# Substitutions in a nanobody against a Lysobacter DUF4019 protein

The target is a DUF4019 domain-containing protein from Lysobacter.

Target sequence: MPGMNISHDAVPHVAALIRAAFRLLEEIDNGRMLDIWERASESARRMVPPQEVATAIVPFRESQGALVSRDWVGARRDPAEPQYLRLTFQSRFAGWVGEEMVTLEQEADGIWRLAGYGVLPADALDA

Starting nanobody, numbered sequentially along the chain: EVQLQASGGGLVQPGGSLRLSCAASGIIFIFYLMSWYRQAPGKQREVVATISLGGNTYYQDSVEGRFTISRDMAKNTVYLQMNSLKPEDTAVYFCNAKLGVWPADNYWGQGTQVTVSS

Computed backbone of the complex, before any changes:
């Protein structure tokens, strides 16, 4: 069964989502977690209210120091749950190196919204 | 890889107390919604207590006032303090970590048995 009708040029849909994730990560870098989680998916906001996410995440991100570099390194999808996409970034901060994960959810209006954010320690990368 | 290890179960008399521990590796706690679930024989697994990213706590009605969920960031461990235990609290208890709303980002520990009987 043909699952994806991807042009040979690229996957423009995924590329656009990667760019959106970079913009969300920039907002997190600048301490604006509250603002972006207020526009997260409905399911995400019901799971954790925006103020609680901001209270946890802003001080954590500040403790990592200034961004040095950030590279997109992976994407995960499950054909059984095509409304989700997890994007993974190798991120280097002045005080720390690790993986950032951004989960996006496509809601009924067709718009992809933030649905999860997390960080893993660098030693899990074996690099 | 993510691993959750629950411990601290045992046999206790009604009215007694137990403290369950869930040691986590491969995650950074503040990004996860952490919960304790329990499953009695022949029943569905049910949520007992949850601690959110911001530290707010939520409880099933039947345990509120008797159970307390907490976490220790330095030890990467979630606890369930269970007081005033009743026979109906007898179950296998599991810890759970959720990263966002995608079910594939849910992780489960092995269970620890709690038995309340005289």
């Amino acid at each position: 069964m043909p699952g994806m009708n991807i042009s040979h040029d690229a996957v423009p849909h995924v590329a656009a989502l990667i760019r959106a994730a970079f913009r969300l990560l920039e907002e997190i870098d600048n301490g604006r977690m509250l603002d972006i989680w207020e526009r997260a998916s409905e399911s995400a906001r019901r799971m954790v209210p925006p103020q609680e996410v901001a209270t946890a995440i802003v001080p954590f991100r500040e403790s990592q120091g200034a961004l040095v570099s950030r590279d997109w390194v992976g994407a995960r999808r499950d054909p059984a749950e095509p409304q989700y996409l997890r994007l993974t970034f190798q991120s280097r901060f002045a005080g720390w190196v690790g993986e950032e994960m951004v989960t996006l959810e496509q809601e009924a209006d067709g718009i992809w919204r933030l649905a999860g954010y997390g960080v893993l320690p660098a030693d899990a990368l074996d690099a | 890889e993510v691993q959750l290890q629950a411990s601290g179960g045992g046999l206790v008399q009604p009215g007694g107390s137990l403290r369950l521990s869930c040691a986590a590796s491969g995650i950074i706690f503040i990004f996860y919604l952490m919960s304790w679930y329990r499953q009695a024989p022949g029943k569905q697994r049910e949520v007992v207590a949850t601690i959110s990213l911001g530290g707010n706590t939520y409880y099933q009605d039947s345990v509120e006032g008797r159970f307390t969920i907490s976490r220790d960031m330095a030890k990467n461990t979630v606890y369930l303090q269970m007081n005033s235990l009743k026979p109906e609290d007898t179950a296998v208890y599991f810890c759970n970590a959720k990263l966002g709303v995608w079910p594939a980002d849910n992780y489960w520990g092995q269970g620890t048995q709690v038995t309340v009987s005289s």

Every structure and binding effect described here is predicted by computer, and none is measured in a laboratory.

## 1. Asp105Val

Asp105, in the binder's CDR3 loop, forms a salt bridge with the target's Arg86. Can a hydrophobic valine stand in for it?

The design scores far below its parent, the starting nanobody, which is kept. No reliable binding pose emerges. Valine cannot pair with arginine, so the missing negative charge is the likely cause.

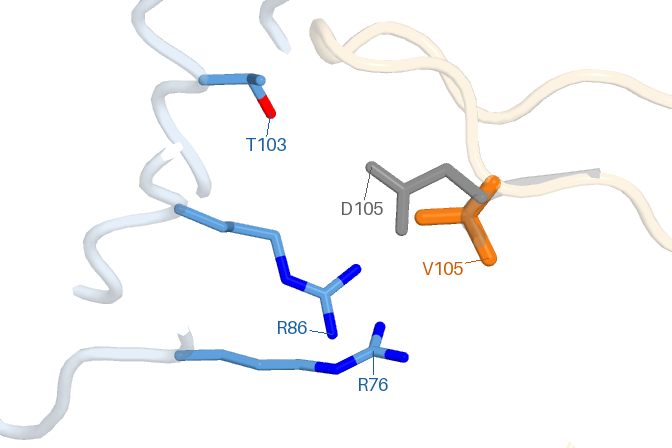
Asp105Val laid onto the parent's pose near Arg76, Arg86 and Thr103, with the old side chain gray, the new one orange and target residues blue. Throughout, dashed lines are the polar contacts of just the one model drawn; the text counts only contacts that most of the models share.

## 2. Trp102Ala

The binder's Trp102, in CDR3, lies against the target's Arg76, Arg77, Tyr84, Arg86 and Thr103 and hydrogen-bonds to Glu81. What happens when it shrinks to alanine?

It scores about level with the parent, and the substitution is not adopted. Alanine retains only Tyr84, but the binder's Tyr107 and the backbone of its Ala104 gain hydrogen bonds to the target's Arg86. These may offset the loss of the ring.

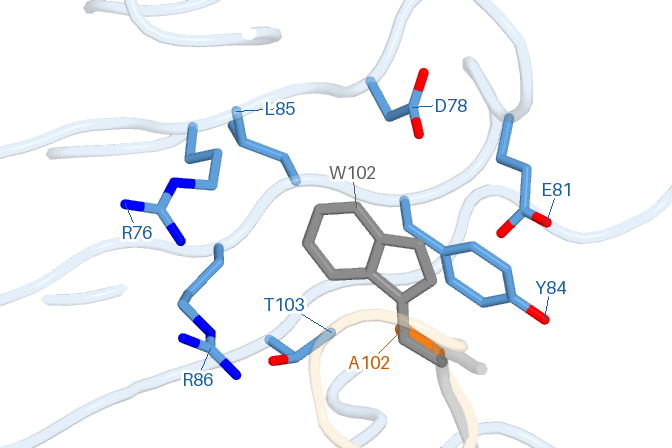
Trp102Ala among target residues including Arg76, Glu81, Tyr84 and Arg86.

## 3. Trp102Val

How does valine fare in place of the same tryptophan, beside the target's Tyr84 and Arg86?

This design scores far below the parent and is dropped, with no dependable model of the complex. Lost bulk can hardly be the reason, since alanine is smaller still. Valine branches next to the backbone, which may disfavor the shape this loop needs.

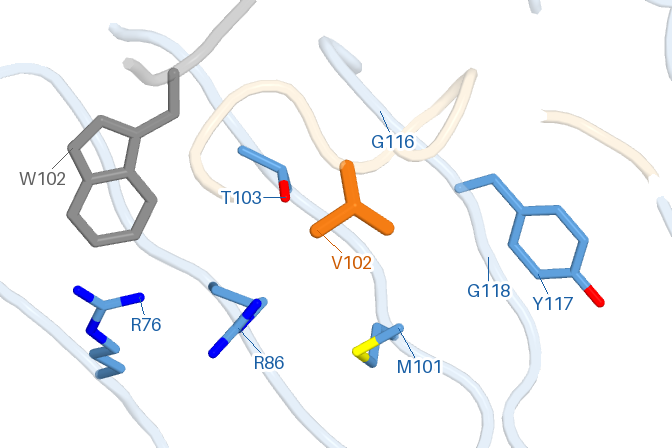
Trp102Val overlaid on the parent's pose, with target residues including Arg76, Arg86 and Thr103.

## 4. Val101Trp

Val101 of the binder's CDR3 nestles among the target's Ser43, Ala44, Met47 and Tyr84 and makes a backbone-to-backbone hydrogen bond with Ala115. What does tryptophan do here?

It scores far below the parent, so valine stays. The binder's placement becomes uncertain, probably because the large ring cannot fit where the loop approaches the target so closely.

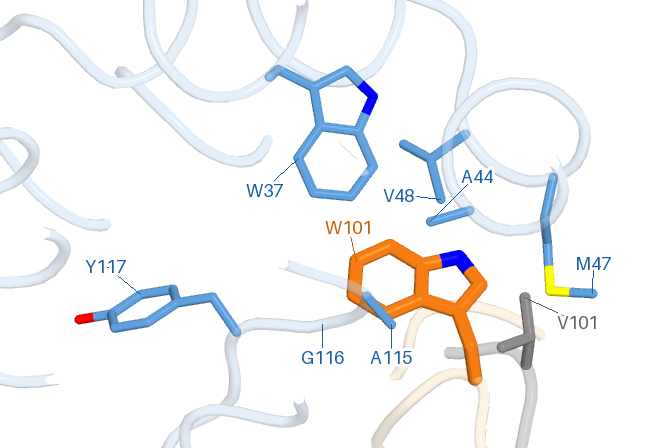
Val101Trp with target residues including Ala44, Met47 and Ala115.

## 5. Tyr32Lys

The binder's Tyr32, in CDR1, only grazes the target's Leu120. Does it matter if it becomes lysine?

It does: the design scores far below the parent, has no convincing pose and is discarded. So light a contact does not explain this. The ring may support the binder's own loops, or a charge may be unwelcome near this largely hydrophobic surface.

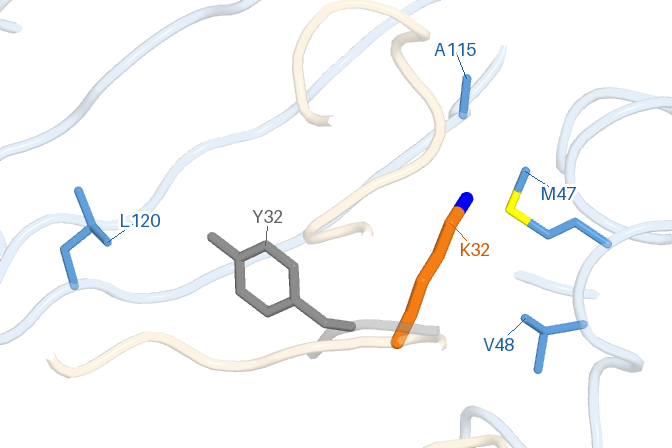
Tyr32Lys placed on the parent's pose, with the target's Met47, Val48, Ala115 and Leu120.

## 6. Gly100Gln

Gly100, in the binder's CDR3, brushes the target's Met47, Ala115 and Gly116. What follows from giving it a glutamine side chain?

The result scores below the parent and is set aside. Glutamine reaches the target's Val48, but the binder's Leu53 loses that same residue, and its Val101 loses Ser43 and Tyr84. The added side chain seems to push its neighbors out of position.

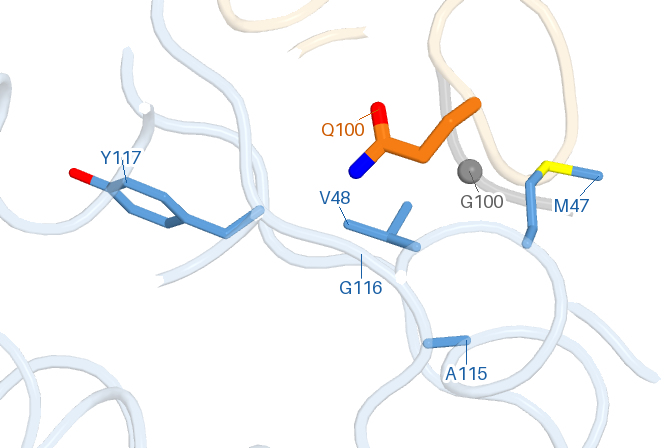
Gly100Gln with target residues including Met47, Val48 and Ala115.

## 7. Ala104Glu

The binder's Ala104, in CDR3, makes faint contact with the target's Arg76. How does a negatively charged glutamate do beside that arginine?

It scores far below the parent, which remains in place. No trustworthy pose is found, and the contacts offer no explanation. A nearby opposite charge does not guarantee a salt bridge, which also needs room and suitable geometry.

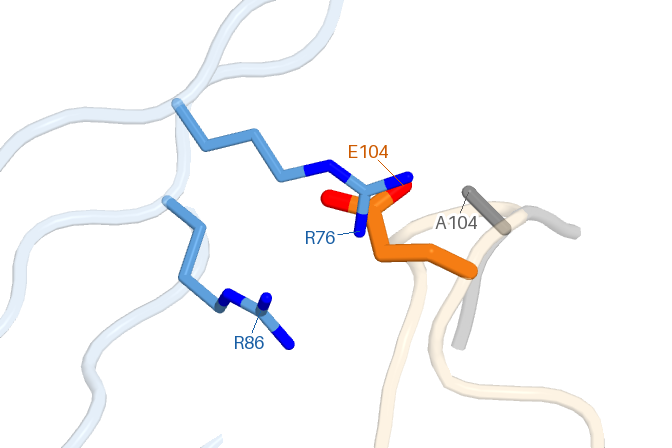
Asp105's neighbor substitution, Ala104Glu, laid onto the parent's pose with the target's Arg76 and Arg86.

## 8. Asp105Trp

The binder's Asp105 pairs with the target's Arg86, and aromatic rings can stack against arginine. Can tryptophan take over?

Far below the parent is where this design scores, and aspartate is retained. The complex again cannot be modelled with confidence. Valine and tryptophan differ greatly in size but both lack the charge, which points to the salt bridge as the important feature.

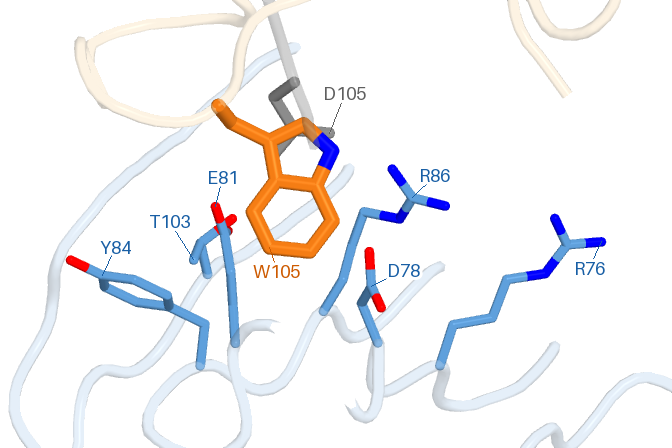
Asp105Trp with target residues including Arg76, Tyr84 and Arg86.

## 9. Asn56Ser

Asn56, in the binder's CDR2, hydrogen-bonds to the target's Glu52. What changes with the shorter serine?

Very little: it scores on a par with the parent, which keeps its asparagine. Serine makes a hydrogen bond to the same glutamate, suggesting that either small polar donor will serve.

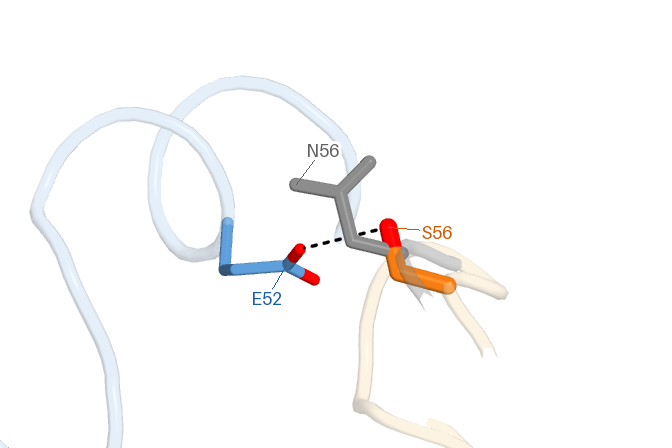
Asn56Ser beside the target's Glu52.

## 10. Val101Ile

The binder's Val101 sits against the target's Ser43, Ala44, Met47 and Tyr84. What is the effect of isoleucine, just one carbon larger?

The design scores far below the parent and is not kept. Its docking is unreliable. Taken with the tryptophan result, this suggests a recess with no room for anything larger than valine.

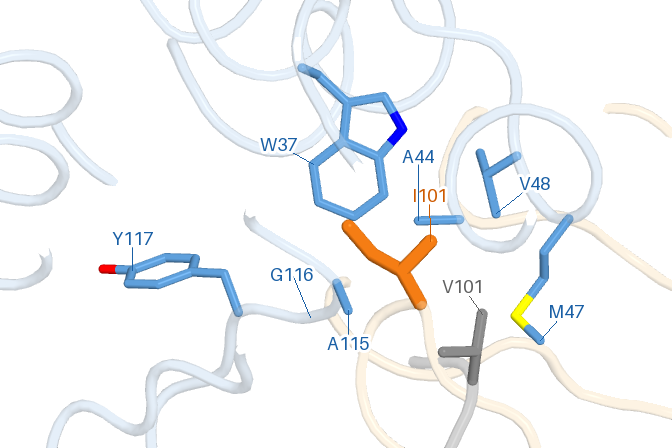
Val101Ile overlaid on the parent's pose, with target residues including Ala44, Met47 and Ala115.

## 11. Leu33Pro

Leu33, at the end of the binder's CDR1, rests on the target's Met47. How does proline fare there?

Proline scores far below the parent, so leucine stays. No clear pose is predicted. Besides shortening the side chain, proline removes a backbone hydrogen-bond donor where the loop enters a strand, which could disturb the nanobody itself.

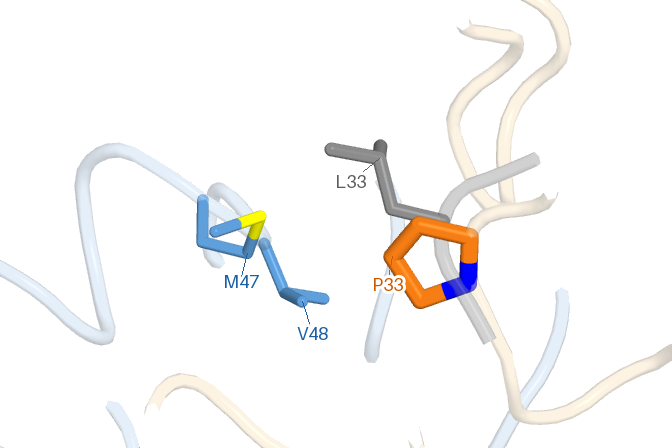
Leu33Pro near the target's Met47 and Val48.

## 12. Ser52Asn

The binder's Ser52, in CDR2, also hydrogen-bonds to the target's Glu52. Is asparagine interchangeable with serine at this position?

No, it scores below the parent and is left behind. Asparagine finds no stable partner. The binder gains contacts with the target's Arg76 and Arg86, but its Phe31 loses Phe60 and Val119, and its Val101 loses Tyr84. Serine's short reach probably suits the distance to the glutamate and helps seat the binder.

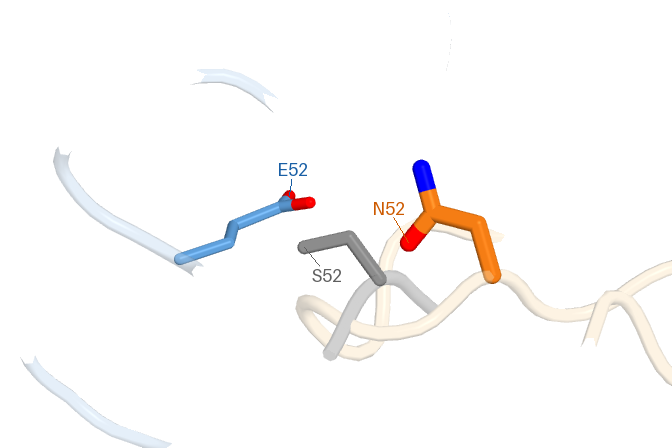
Ser52Asn with the target's Glu52.

## 13. Val101Pro

The binder's Val101 has both side-chain contacts around the target's Met47 and a backbone hydrogen bond to Ala115. What happens when proline replaces it?

This design scores far above the parent and becomes the new parent. Proline fits against the target's Ser43, Ala44, Met47 and Ala115, without the hydrogen bond or the Tyr84 contact. The binder's Leu53 gains the target's Ala56 and its Asp105 gains Thr103, while its Leu99 loses Met101 and its Trp102 loses Arg77.

Unlike isoleucine and tryptophan, proline adds no bulk. Its ring also restricts the backbone, so it may hold CDR3 in a shape that suits the recess.

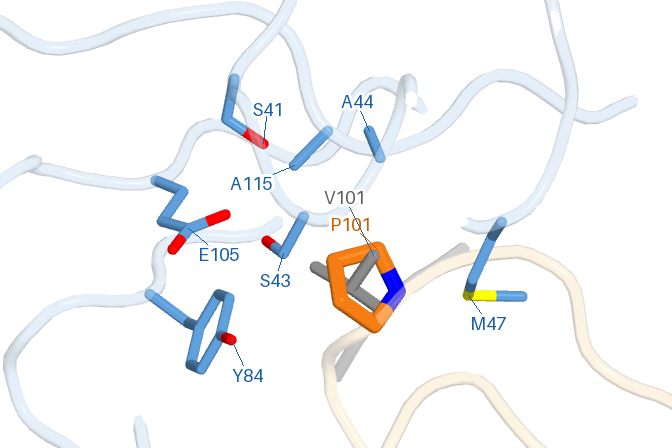
Val101Pro with target residues including Ser43, Ala44, Met47 and Ala115.

## 14. Trp102Ser

With Pro101 in place, the binder's Trp102 contacts the target's Arg76, Tyr84, Arg86 and Thr103 and hydrogen-bonds to Glu81. How does serine compare?

The two score about the same, and the parent is unchanged. Serine touches only Tyr84. The binder's Pro103 gains Tyr84 too and its Tyr107 hydrogen-bonds to Arg86, while its Asp105 loses the Thr103 contact. Once more, neighbors appear to compensate when the replacement is small and unbranched.

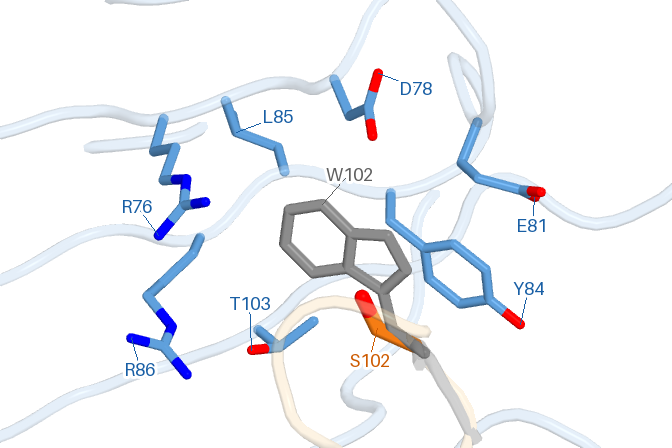
Trp102Ser among target residues including Glu81, Tyr84 and Arg86.

## 15. Gly100Asn

In this parent, the binder's Gly100 lightly touches the target's Met47 and Ala115. What about asparagine, a shorter relative of glutamine?

It scores far below the parent, yields no credible pose and is dropped. Both amides have now fared worse than glycine, perhaps because the loop needs its lack of a side chain or its backbone freedom.

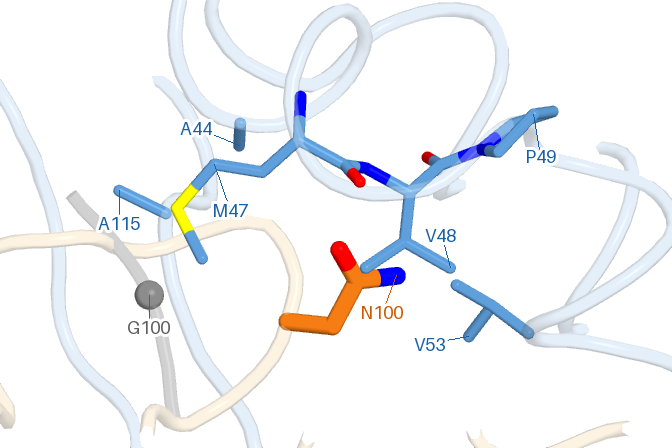
Gly100Asn laid onto the parent's pose, with target residues including Met47, Val48 and Ala115.

## 16. Trp102Ala

The binder's Trp102 still spans the target's surface from Arg76 to Thr103, including Tyr84. How does alanine do now that its neighbor is proline?

This time it scores above the parent and is carried forward alongside Pro101. Alanine keeps Tyr84, the binder's Pro103 gains it, and its Tyr107 hydrogen-bonds to the target's Arg86. The binder's Leu53 loses Ala56 and its Asp105 loses close contact with Thr103.

Serine produces similar changes, so contacts do not fully explain the gain. A methyl group may suit the tyrosine ring better than a hydroxyl does. Since alanine is neutral beside Val101, its benefit appears to depend on the proline.

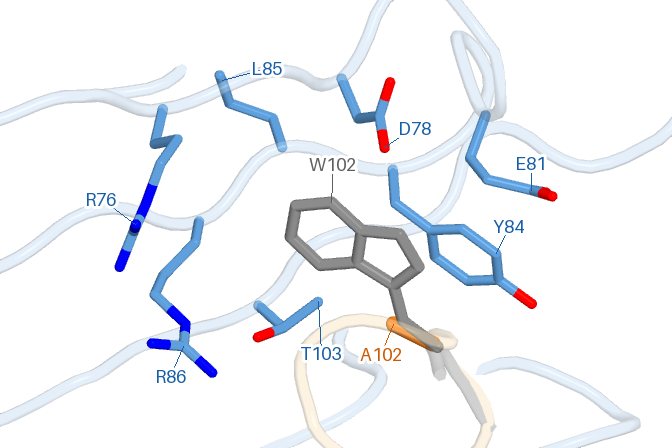
Trp102Ala with target residues including Glu81, Tyr84 and Arg86.

## 17. Phe31Leu

The binder's Phe31, in CDR1, lies on the target's Ile57, Phe60, Tyr117, Gly118 and Val119. Can leucine do the same job?

Leucine scores below the parent, so phenylalanine remains. It keeps Ile57, Phe60 and Val119 but misses Tyr117 and Gly118. The binder's Leu53 regains Ala56, while its Leu99 loses Tyr117 and its Tyr58 loses a hydrogen bond to Glu52. A flat ring seems better able to span this patch between helix and strand.

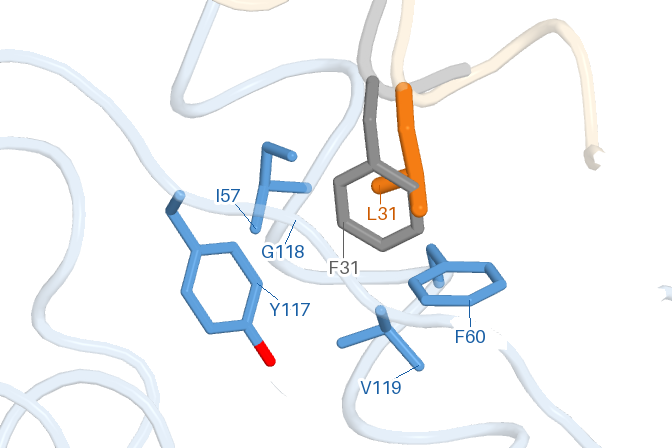
Phe31Leu with the target's Ile57, Phe60, Tyr117, Gly118 and Val119.

## 18. Gly26Tyr

Gly26, at the start of the binder's CDR1, only skims the target's Leu120. What does a tyrosine bring?

The design scores below the parent and is not adopted. The new ring meets the target's Pro121, and the binder's Tyr32 gains Trp37, Val48 and a hydrogen bond to the Tyr117 backbone. However, the binder's Ile28 loses Val119 and its Phe31 loses Ile57 and Phe60. CDR1 apparently shifts, giving up more valuable contacts than it gains.

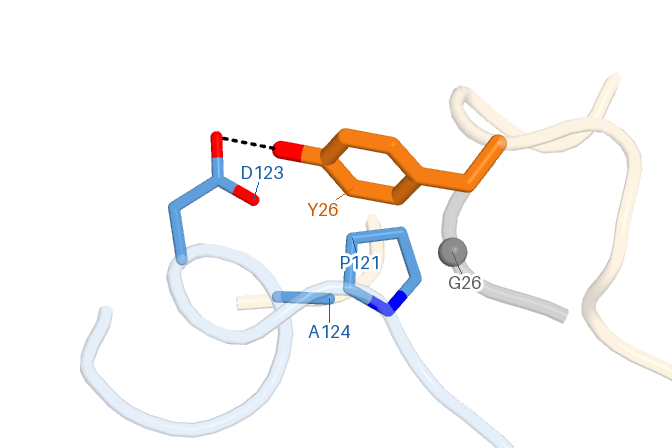
Gly26Tyr with the old binder laid onto the new pose, near the target's Pro121, Asp123 and Ala124.

## What this target wants from a binder

The best design combines Val101Pro and Trp102Ala. It scores far above the starting nanobody, and its interface is predicted with confidence.

Final sequence: EVQLQASGGGLVQPGGSLRLSCAASGIIFIFYLMSWYRQAPGKQREVVATISLGGNTYYQDSVEGRFTISRDMAKNTVYLQMNSLKPEDTAVYFCNAKLGPAPADNYWGQGTQVTVSS

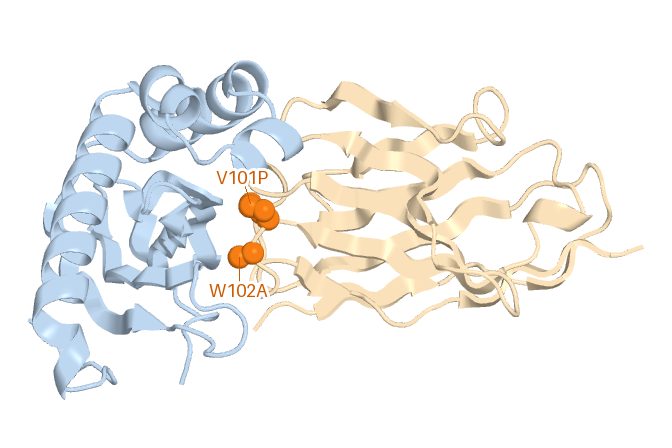
The final complex, with the target pale blue, the binder pale orange and the side chains that differ from the start as orange spheres.

The predictions favor hydrophobic CDR1 residues over the target's Phe60 and Val119, with the binder's Ile28 and Ile30 accompanying an aromatic ring at 31. In CDR2 they favor hydrogen-bond donors facing the target's Glu52: serine at 52, asparagine or serine at 56, and the existing Tyr58.

In CDR3 they favor a compact run of Gly100, Pro101 and Ala102, with the proline against the target's Ala44, Met47 and Ala115 and the alanine against Tyr84. The target's Arg86 appears to want a negative charge at binder position 105, supported by hydrogen bonds from the binder's Tyr107 and Ala104 backbone.

The predictions disfavor extra bulk at binder positions 26, 100 and 101, valine at 102, hydrophobic replacements at 105, asparagine at 52, leucine at 31 and proline at 33. They also warn against lysine at 32 and glutamate at 104, where the original residues matter more than their faint contacts suggest.